# Nanobody design against a bacterial HicB family protein

Target, a HicB family protein: MDVNKYTYKVFWSEEDQEYVATVAEFPSLSWLASDRQKAESGLLHLVAEVIEDLEQNGEKAPVPLG

Starting nanobody: EVQLVESGGGLVQPGGSLRLSCAASGRTSGIAAMGWFRQAPGQEREFVALITLRRGFTDYSDSAKGRFTISRDNAKNTVYLQMNSLKPEDTGVYFCAAQDYRGLGKYYWGQGTQVTVSS

Folding the sequences together gives this model.
Amino acid sequence: MDVNKYTYKVFWSEEDQEYVATVAEFPSLSWLASDRQKAESGLLHLVAEVIEDLEQNGEKAPVPLG
Amino acid sequence: EVQLVESGGGLVQPGGSLRLSCAASGRTSGIAAMGWFRQAPGQEREFVALITLRRGFTDYSDSAKGRFTISRDNAKNTVYLQMNSLKPEDTGVYFCAAQDYRGLGKYYWGQGTQVTVSS
Repeated sequence: MDVNKYTYKVFWSEEDQEYVATVAEFPSLSWLASDRQKAESGLLHLVAEVIEDLEQNGEKAPVPLG
Repeated sequence: EVQLVESGGGLVQPGGSLRLSCAASGRTSGIAAMGWFRQAPGQEREFVALITLRRGFTDYSDSAKGRFTISRDNAKNTVYLQMNSLKPEDTGVYFCAAQDYRGLGKYYWGQGTQVTVSS
């Protein structure tokens, strides 16, 4: 599964005073970081681990939206 | 449901060390990452450290780098924050957080443990 095909967004959160990366296909996941690139990198690592867990449990990962 | 219980907070002198623990219980099979945030009185909650549980990828805030180490013990569903070279600026309530990709929200939060660094 190519995690780069998922839909990612990064935005500044005034409430958290951090950049927040999110992914549309996994709405409960996010990664907070002090700069945009760290937020994106952290979320990519998290998504890869979640996909690995789903596959080991015999579950299907979400289909990329675009 | 996921429940998080923090421990290890306390009063320590500047330059000292503390080790925080956060034990997760309940429906833990979907937890993919855990971490620590802190909040001083009158301030916004701020990110301290995160770790992914399967591969152990870590990230730290700039203020934590080089002084704090996050680690995990998957057999106990527990993460730790080793805090060294503590400064008065580190004073606050430290909250454990967990991300459950099967859960009902973005984060589950513990009740917090107080860390006070004072001479």

The target site combines a strand carrying Trp31 and Leu32, the loop from Phe26 to Ser30, and a helix that presents hydrophobic Leu46, Val50 and Leu54 alongside acidic Glu49, Glu52 and Asp53. The nanobody's CDR2 lies across the strand and helix, while CDR3 meets the loop and the end of the helix.

All structures here are modeled, so every effect on binding is a prediction, not a measurement. Numbering is sequential along each chain, and residues below belong to the nanobody unless identified as the target's.

## Design 1: R54L and F57Y

Both changes fall in CDR2. Arg54 lies along the target's acidic stretch, forming a salt bridge to Asp53 and a hydrogen bond to Gln56, while Phe57 rests on target Trp31, Gly42 and His45.

This design is predicted to bind about as well as the start, which is retained. Leu54 loses both side-chain bonds but keeps a backbone hydrogen bond to target Glu49, and Tyr57 sits as phenylalanine did. Those preserved contacts may be enough.

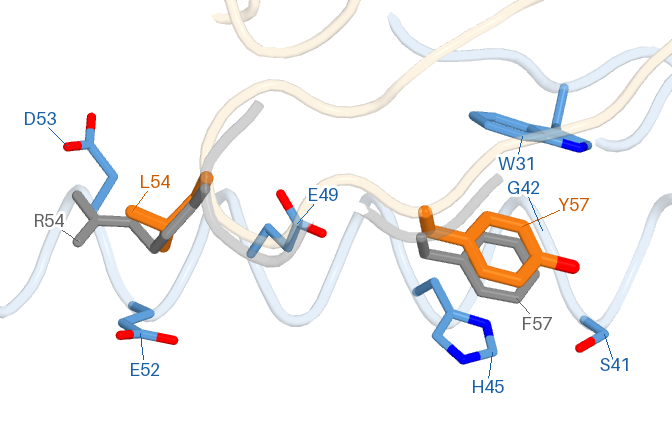
R54L and F57Y near target Trp31, His45, Glu49 and Asp53, with old side chains gray, new ones orange and target residues blue. These views use one predicted model apiece and draw its polar contacts as dashes; a bond that most other predictions lack is treated as absent in the text.

## Design 2: F57Y and L104E

The same change beside target Trp31 is paired with one at Leu104, a CDR3 residue with no lasting target contact.

Predicted binding is essentially unchanged, and neither change is kept. Tyr57 gains no partner for its hydroxyl and Glu104 only grazes target Ser28, which probably explains the tie.

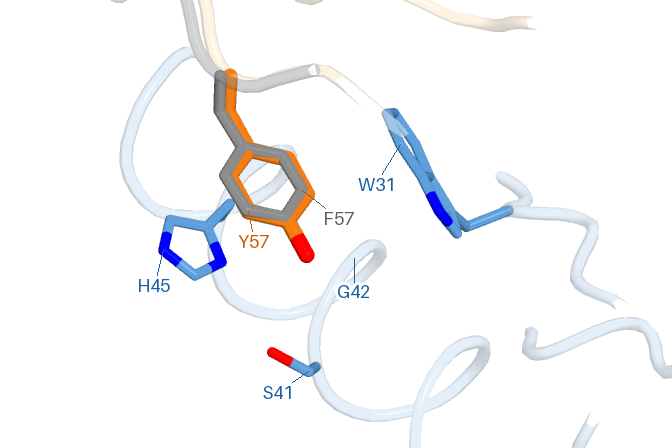
F57Y beside target Trp31, Gly42 and His45.

## Design 3: R54K and Q99N

Lysine replaces the arginine that pairs with target Asp53. In CDR3, asparagine replaces Gln99, which hydrogen-bonds to the backbone of target Ser30.

The prediction is again level, so the starting design stays. Lys54 reaches target Gln56 but loses the salt bridge, while Asn99 keeps its bond and adds contact with target Leu29. Gains and losses may cancel.

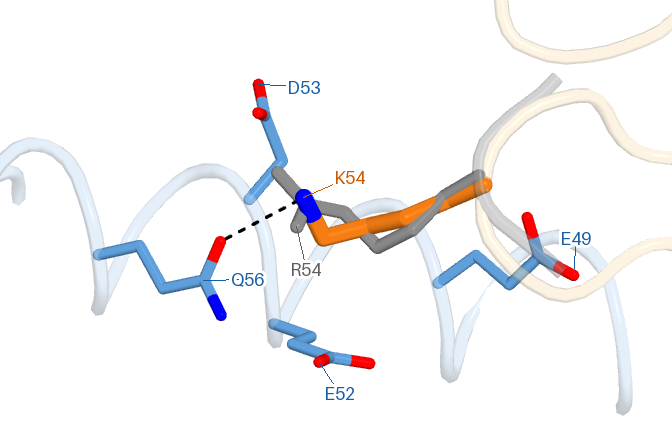
R54K near target Glu49, Glu52, Asp53 and Gln56.

## Design 4: L50P

Leu50, at the start of CDR2, rests against target Trp31 and is changed to proline.

The design is predicted to bind much better and becomes the best design so far. Pro50 still touches target Trp31, although Asp59 leaves that ring. Ala33 now meets target Leu46, and Arg54 adds a salt bridge to target Glu52. The compact proline plausibly lets the surfaces settle together more snugly.

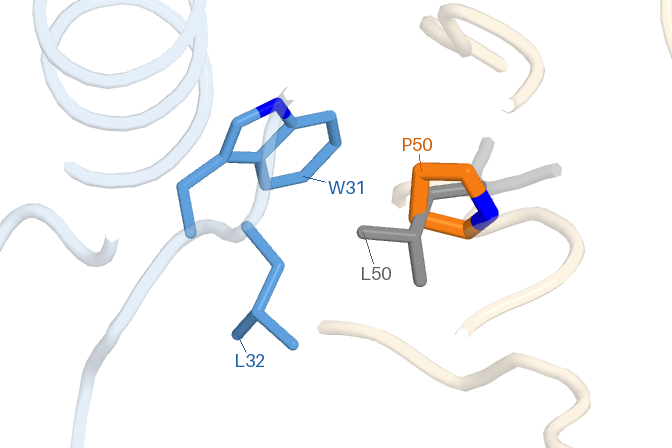
L50P beside target Trp31 and Leu32.

## Design 5: P50N and R102Q

Asparagine replaces the proline against target Trp31, and glutamine replaces CDR3's Arg102, the salt-bridge partner of target Glu59.

This pair is predicted to bind worse and is dropped. Asn50 still meets the tryptophan, but the salt bridge disappears, as does Ala33's contact with target Leu46. Either the lost charge or a polar amide against the aromatic ring could be responsible.

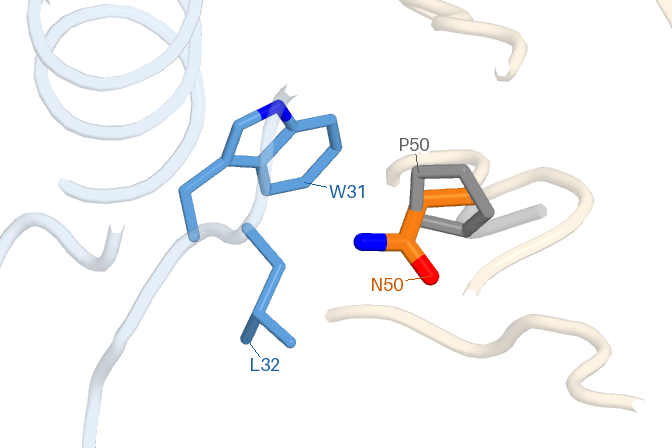
P50N beside target Trp31 and Leu32.

## Design 6: Y101S and Y107F

Two CDR3 tyrosines change. Tyr101 covers target Leu29, Val50 and Leu54, and Tyr107 hydrogen-bonds to target Ser30.

Predicted binding holds steady, and the changes are not carried forward. Ser101 reaches only Val50 of that target patch, and Phe107 cannot make the hydrogen bond. A new salt bridge from Arg102 to target Asp53 may compensate.

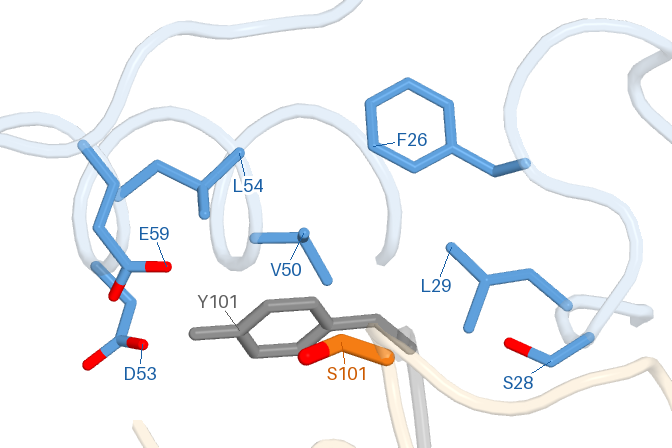
Y101S near target Leu29, Val50 and Leu54.

## Design 7: T52G and R54K

Thr52 in CDR2 nestles among target Trp31, Leu46 and Glu49, hydrogen-bonding to the last. It becomes glycine, while Arg54, which bridges to target Glu52 and Asp53, becomes lysine.

The result is predicted to bind much worse and is set aside. Gly52 keeps almost none of threonine's contacts, and Lys54 retains only the salt bridge to target Asp53. Since lysine was tolerated in design 3, the gap at position 52 is the likelier cause.

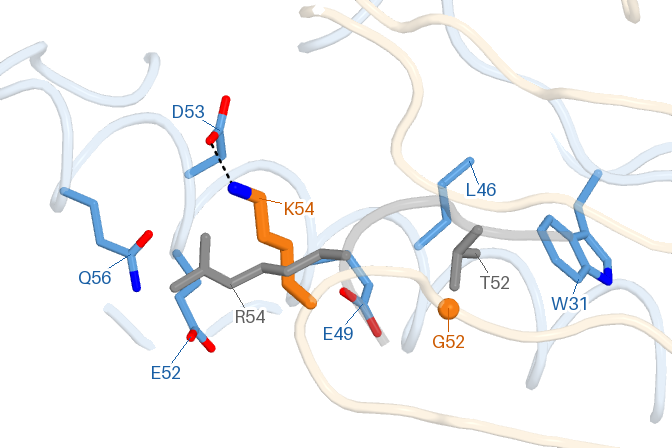
T52G and R54K near target Trp31, Leu46, Glu49 and Asp53.

## Design 8: T52D

Here aspartate replaces the threonine bonded to target Glu49, with no other change.

Predicted to bind much worse, this design is discarded. It yields no reliable pose from which to read contacts. A carboxylate would probably repel target Glu49 and be costly to bury beside target Trp31 and Leu46.

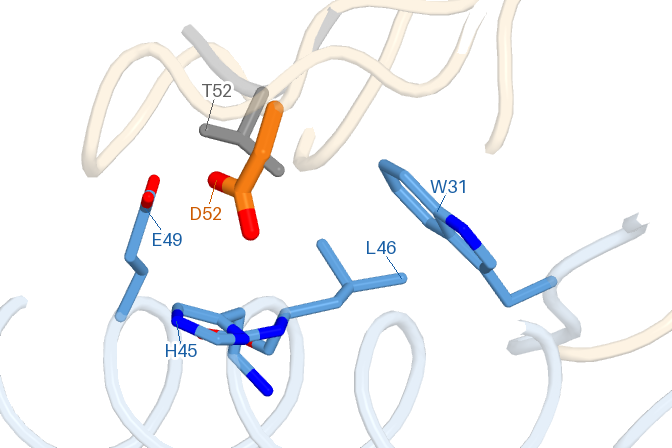
T52D laid onto the earlier design's pose, near target Trp31, Leu46 and Glu49.

## Design 9: T52V and Y101H

Valine swaps a methyl for the hydroxyl of Thr52, the partner of target Glu49. Histidine replaces Tyr101 over target Leu29, Val50 and Leu54.

The design is predicted to bind much worse, so both original residues stay. Val52 keeps threonine's neighbors without the hydrogen bond, and His101 leaves target Leu29 while bonding to target Asp53. This suggests that shape alone is insufficient at position 52, though histidine may share the cost.

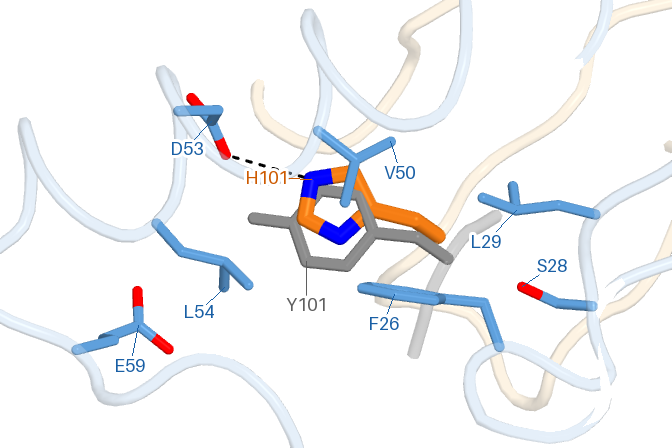
Y101H near target Leu29, Val50, Asp53 and Leu54.

## Design 10: G103T and K106G

In CDR3, threonine replaces Gly103, which only brushes target Ser28, and glycine replaces Lys106, which has no stable target contact.

With both changes the nanobody is predicted to bind better, making this the best design so far. Thr103 takes over from Tyr101 in forming a backbone hydrogen bond to target Ser28, and Tyr101 gains contact with target Asp53. Relocating the flexible glycine may improve the loop's fit, but neither change is tested alone.

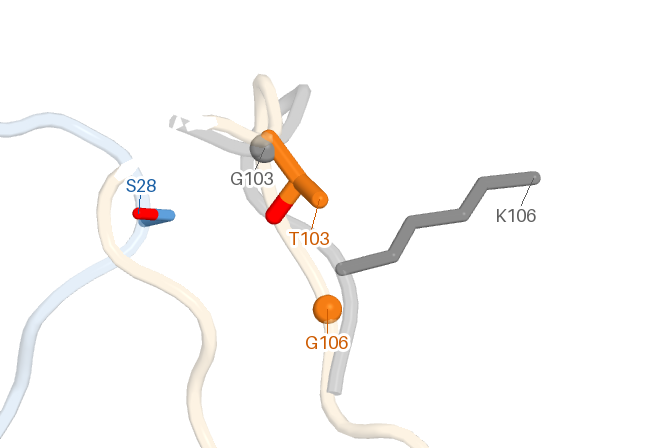
G103T and K106G, shown with target Ser28.

## Design 11: F57Y

Phe57, still against target Trp31, Gly42 and His45, now changes to tyrosine on its own.

There is no appreciable shift in predicted binding, and phenylalanine stays. The contacts are the same, suggesting that the ring does the work and the hydroxyl adds little.

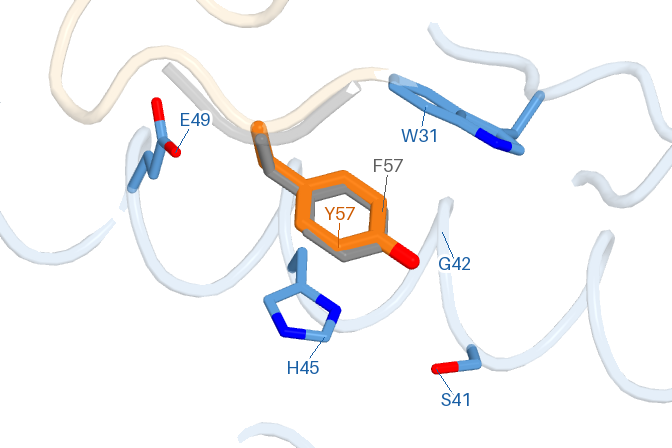
F57Y beside target Trp31, Gly42, His45 and Glu49.

## Design 12: R55P, Y101W, R102K and T103S

Arg55 in CDR2 makes a backbone hydrogen bond to target Glu49 and a salt bridge to target Glu52. Tyr101 covers the target's hydrophobic patch, Arg102 pairs with target Glu59, and Thr103 bonds to target Ser28.

The combination is predicted to bind much worse and is dropped. Pro55 loses its hold on the target and Lys102 forms no salt bridge, although Trp101 adds target Phe26 and Ser103 keeps its bond. Proline, which has no backbone NH to donate, is a plausible contributor.

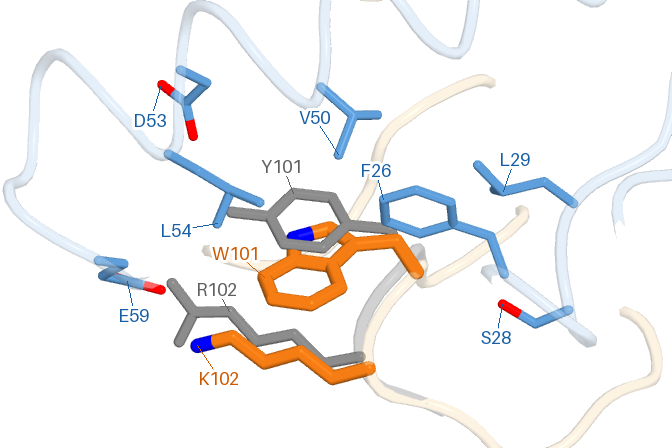
Y101W and R102K near target Phe26, Leu29, Val50 and Glu59.

## Design 13: T52R, G56N, D59K and Y107M

Thr52 and Tyr107 hydrogen-bond to target Glu49 and Ser30, respectively. In CDR2, Gly56 merely skims target Glu49, and Asp59 skims target Ala33 and Lys38.

This design is predicted to bind much worse, and nothing is kept. Without a dependable pose the cause is uncertain, but arginine is probably too large for the space threonine fills.

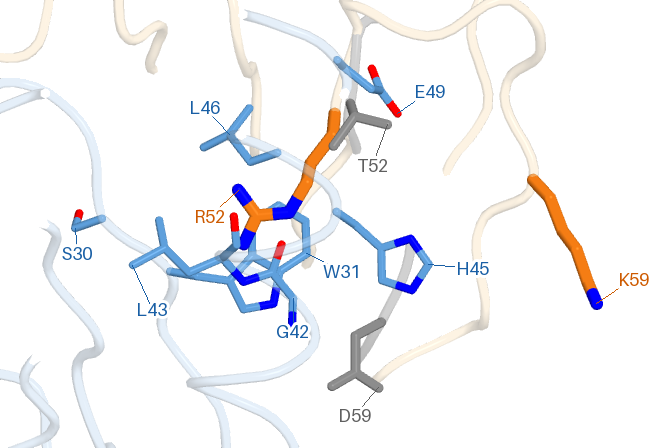
T52R and D59K laid onto the earlier design's pose, near target Trp31, Leu46 and Glu49.

## Design 14: P50L

Pro50, against target Trp31, reverts to the starting leucine.

The reverted design is predicted to bind much worse, so proline stays. Leu50 touches both Trp31 and Leu32 of the target, yet framework Arg45 loses its salt bridges to target Glu15 and Asp16, and framework Glu44 approaches the like-charged target Glu15. The extra bulk seems to shift how the nanobody sits.

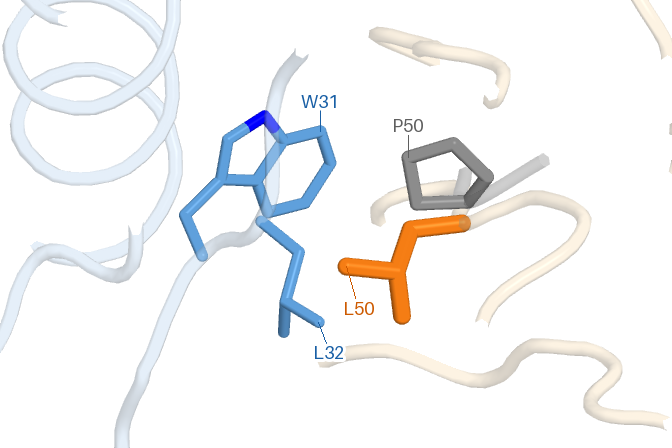
P50L beside target Trp31 and Leu32.

## Design 15: A32E, T52I, R55T and Y101H

Ala32 in CDR1 lightly touches target Leu46 and Val50. Thr52 and Arg55 both bond to target Glu49, and Tyr101 covers the patch around target Val50.

Binding is predicted to be much worse, and the set is discarded. Ile52 fills its site without a hydrogen bond, Thr55 hardly reaches the helix, and Glu32 brings negative charge near target Asp53. His101 keeps most of tyrosine's contacts. Lost bonds and repulsion probably both contribute.

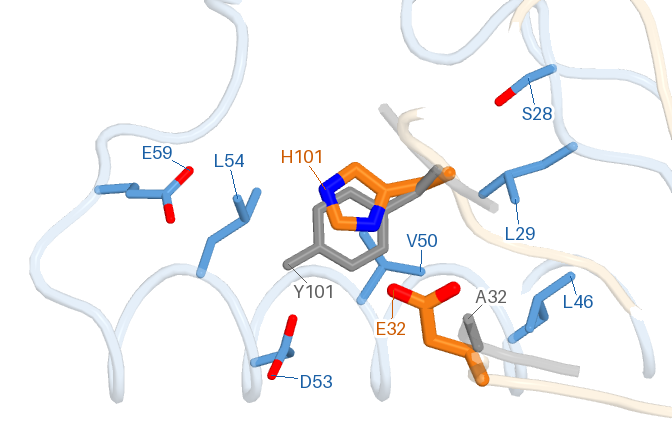
A32E and Y101H near target Leu29, Leu46, Val50 and Asp53.

## Design 16: R54H

Histidine replaces Arg54, which forms salt bridges to target Glu52 and Asp53 and a hydrogen bond to target Gln56.

With this change alone, the nanobody is predicted to bind much worse, and arginine is retained. His54 contacts only target Glu49. Short and mostly uncharged, it apparently cannot span the acidic stretch; the leucine and lysine tolerated in the starting design at least reached target Glu52.

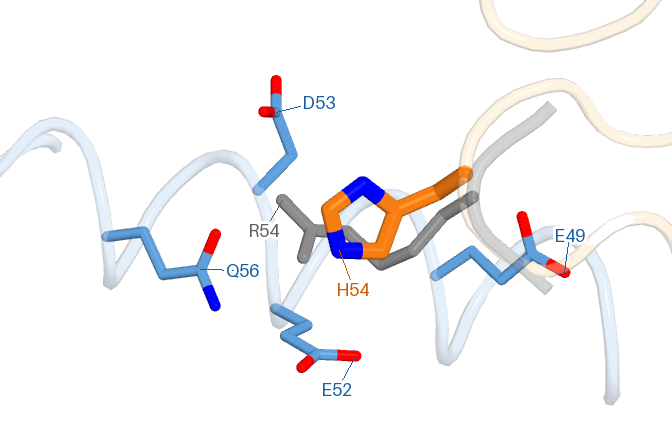
R54H near target Glu49, Glu52, Asp53 and Gln56.

## Design 17: P50Y

Tyrosine takes the place of the proline against target Trp31.

The design is predicted to bind much worse and is not kept. Tyr50 meets the tryptophan, but Ala33 leaves target Leu46 and Arg45 loses its salt bridges. As with leucine, a larger side chain here appears to disturb contacts elsewhere.

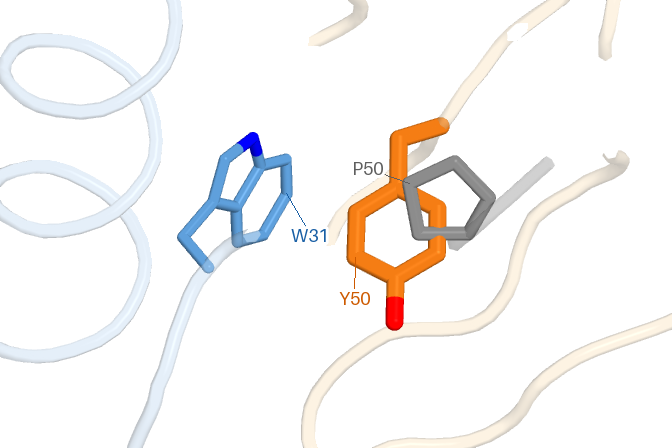
P50Y beside target Trp31.

## Design 18: R54I, F57S, Q99F and L104M

Arg54 pairs with the target's acidic stretch, and Phe57 rests on target Trp31, Gly42 and His45. Gln99 bonds to the backbone of target Ser30, while Leu104 grazes target Pro27 and Ser28.

The changes give a design predicted to bind much worse, and all are dropped. Ile54 has no salt bridges, Ser57 touches only target His45, and Phe99 trades its hydrogen bond for contact with target Leu46. Met104 settles on target Ser28, apparently too little to offset these losses.

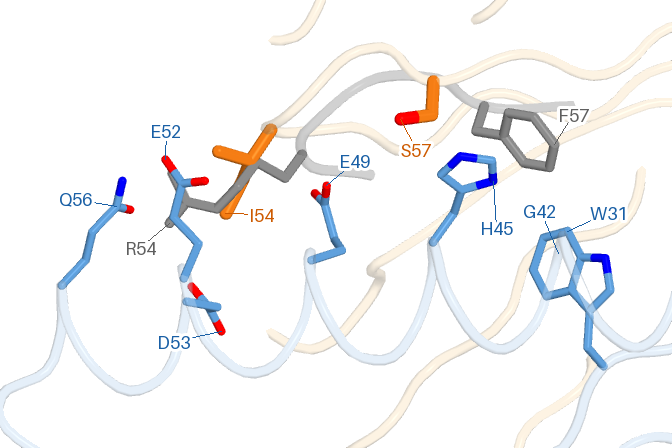
R54I and F57S near target Trp31, His45, Glu52 and Asp53.

## Design 19: I31T, R55Y, F57Y and G105I

Ile31 in CDR1 has no lasting target contact, and Gly105 in CDR3 brushes target Pro27 and Ser28. Arg55 bonds to target Glu49 and Glu52, and Phe57 lies against target Trp31.

This design is predicted to bind better, and its changes are kept. Tyr55 preserves the backbone bond and replaces the salt bridge to target Glu52 with packing and a hydrogen bond. Tyr101 gains target Phe26, and Leu104 settles on target Pro27. Thr31 and Ile105 contribute little direct contact, and F57Y was neutral alone. Tyr55 or a subtly reshaped CDR3 may explain the gain, but no single change can be credited.

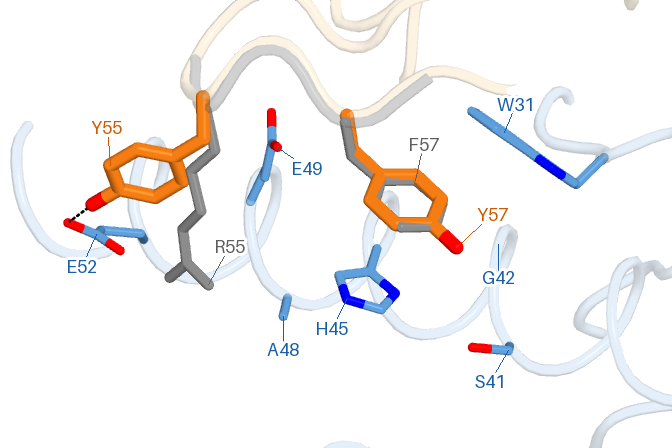
R55Y and F57Y near target Trp31, His45, Glu49 and Glu52.

## What this target wants from a binder

Design 19 is the best overall. It carries I31T, L50P, R55Y, F57Y, G103T, G105I and K106G, and is predicted to bind much better than the start.

Final nanobody: EVQLVESGGGLVQPGGSLRLSCAASGRTSGTAAMGWFRQAPGQEREFVAPITLRYGYTDYSDSAKGRFTISRDNAKNTVYLQMNSLKPEDTGVYFCAAQDYRTLIGYYWGQGTQVTVSS

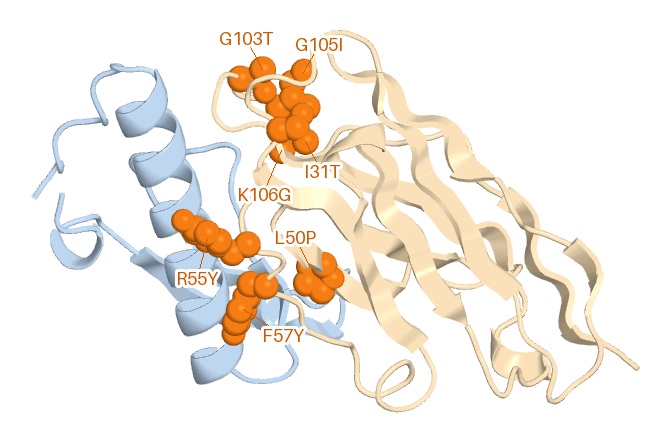
The final complex, with the target pale blue, the nanobody pale orange and side chains that differ from the start as orange spheres.

The predictions favor a compact CDR2 core against target Trp31: proline at position 50, and threonine at 52, where it both fills the space and hydrogen-bonds to target Glu49. Along the helix they favor arginine at 54, arginine or tyrosine at 55, and backbone bonds from both positions to target Glu49. Phenylalanine and tyrosine serve equally at 57.

CDR3 appears more adaptable. Its favored form has Gln99 and Thr103 bonding to the target loop, Tyr101 over the hydrophobic patch and Arg102 paired with target Glu59, though none of these positions is changed alone.

The predictions argue most directly against bulk at 50, aspartate at 52 and histidine at 54. Designs with several changes also caution against other replacements for Thr52, proline or threonine at 55, and added negative charge near the target's acidic helix.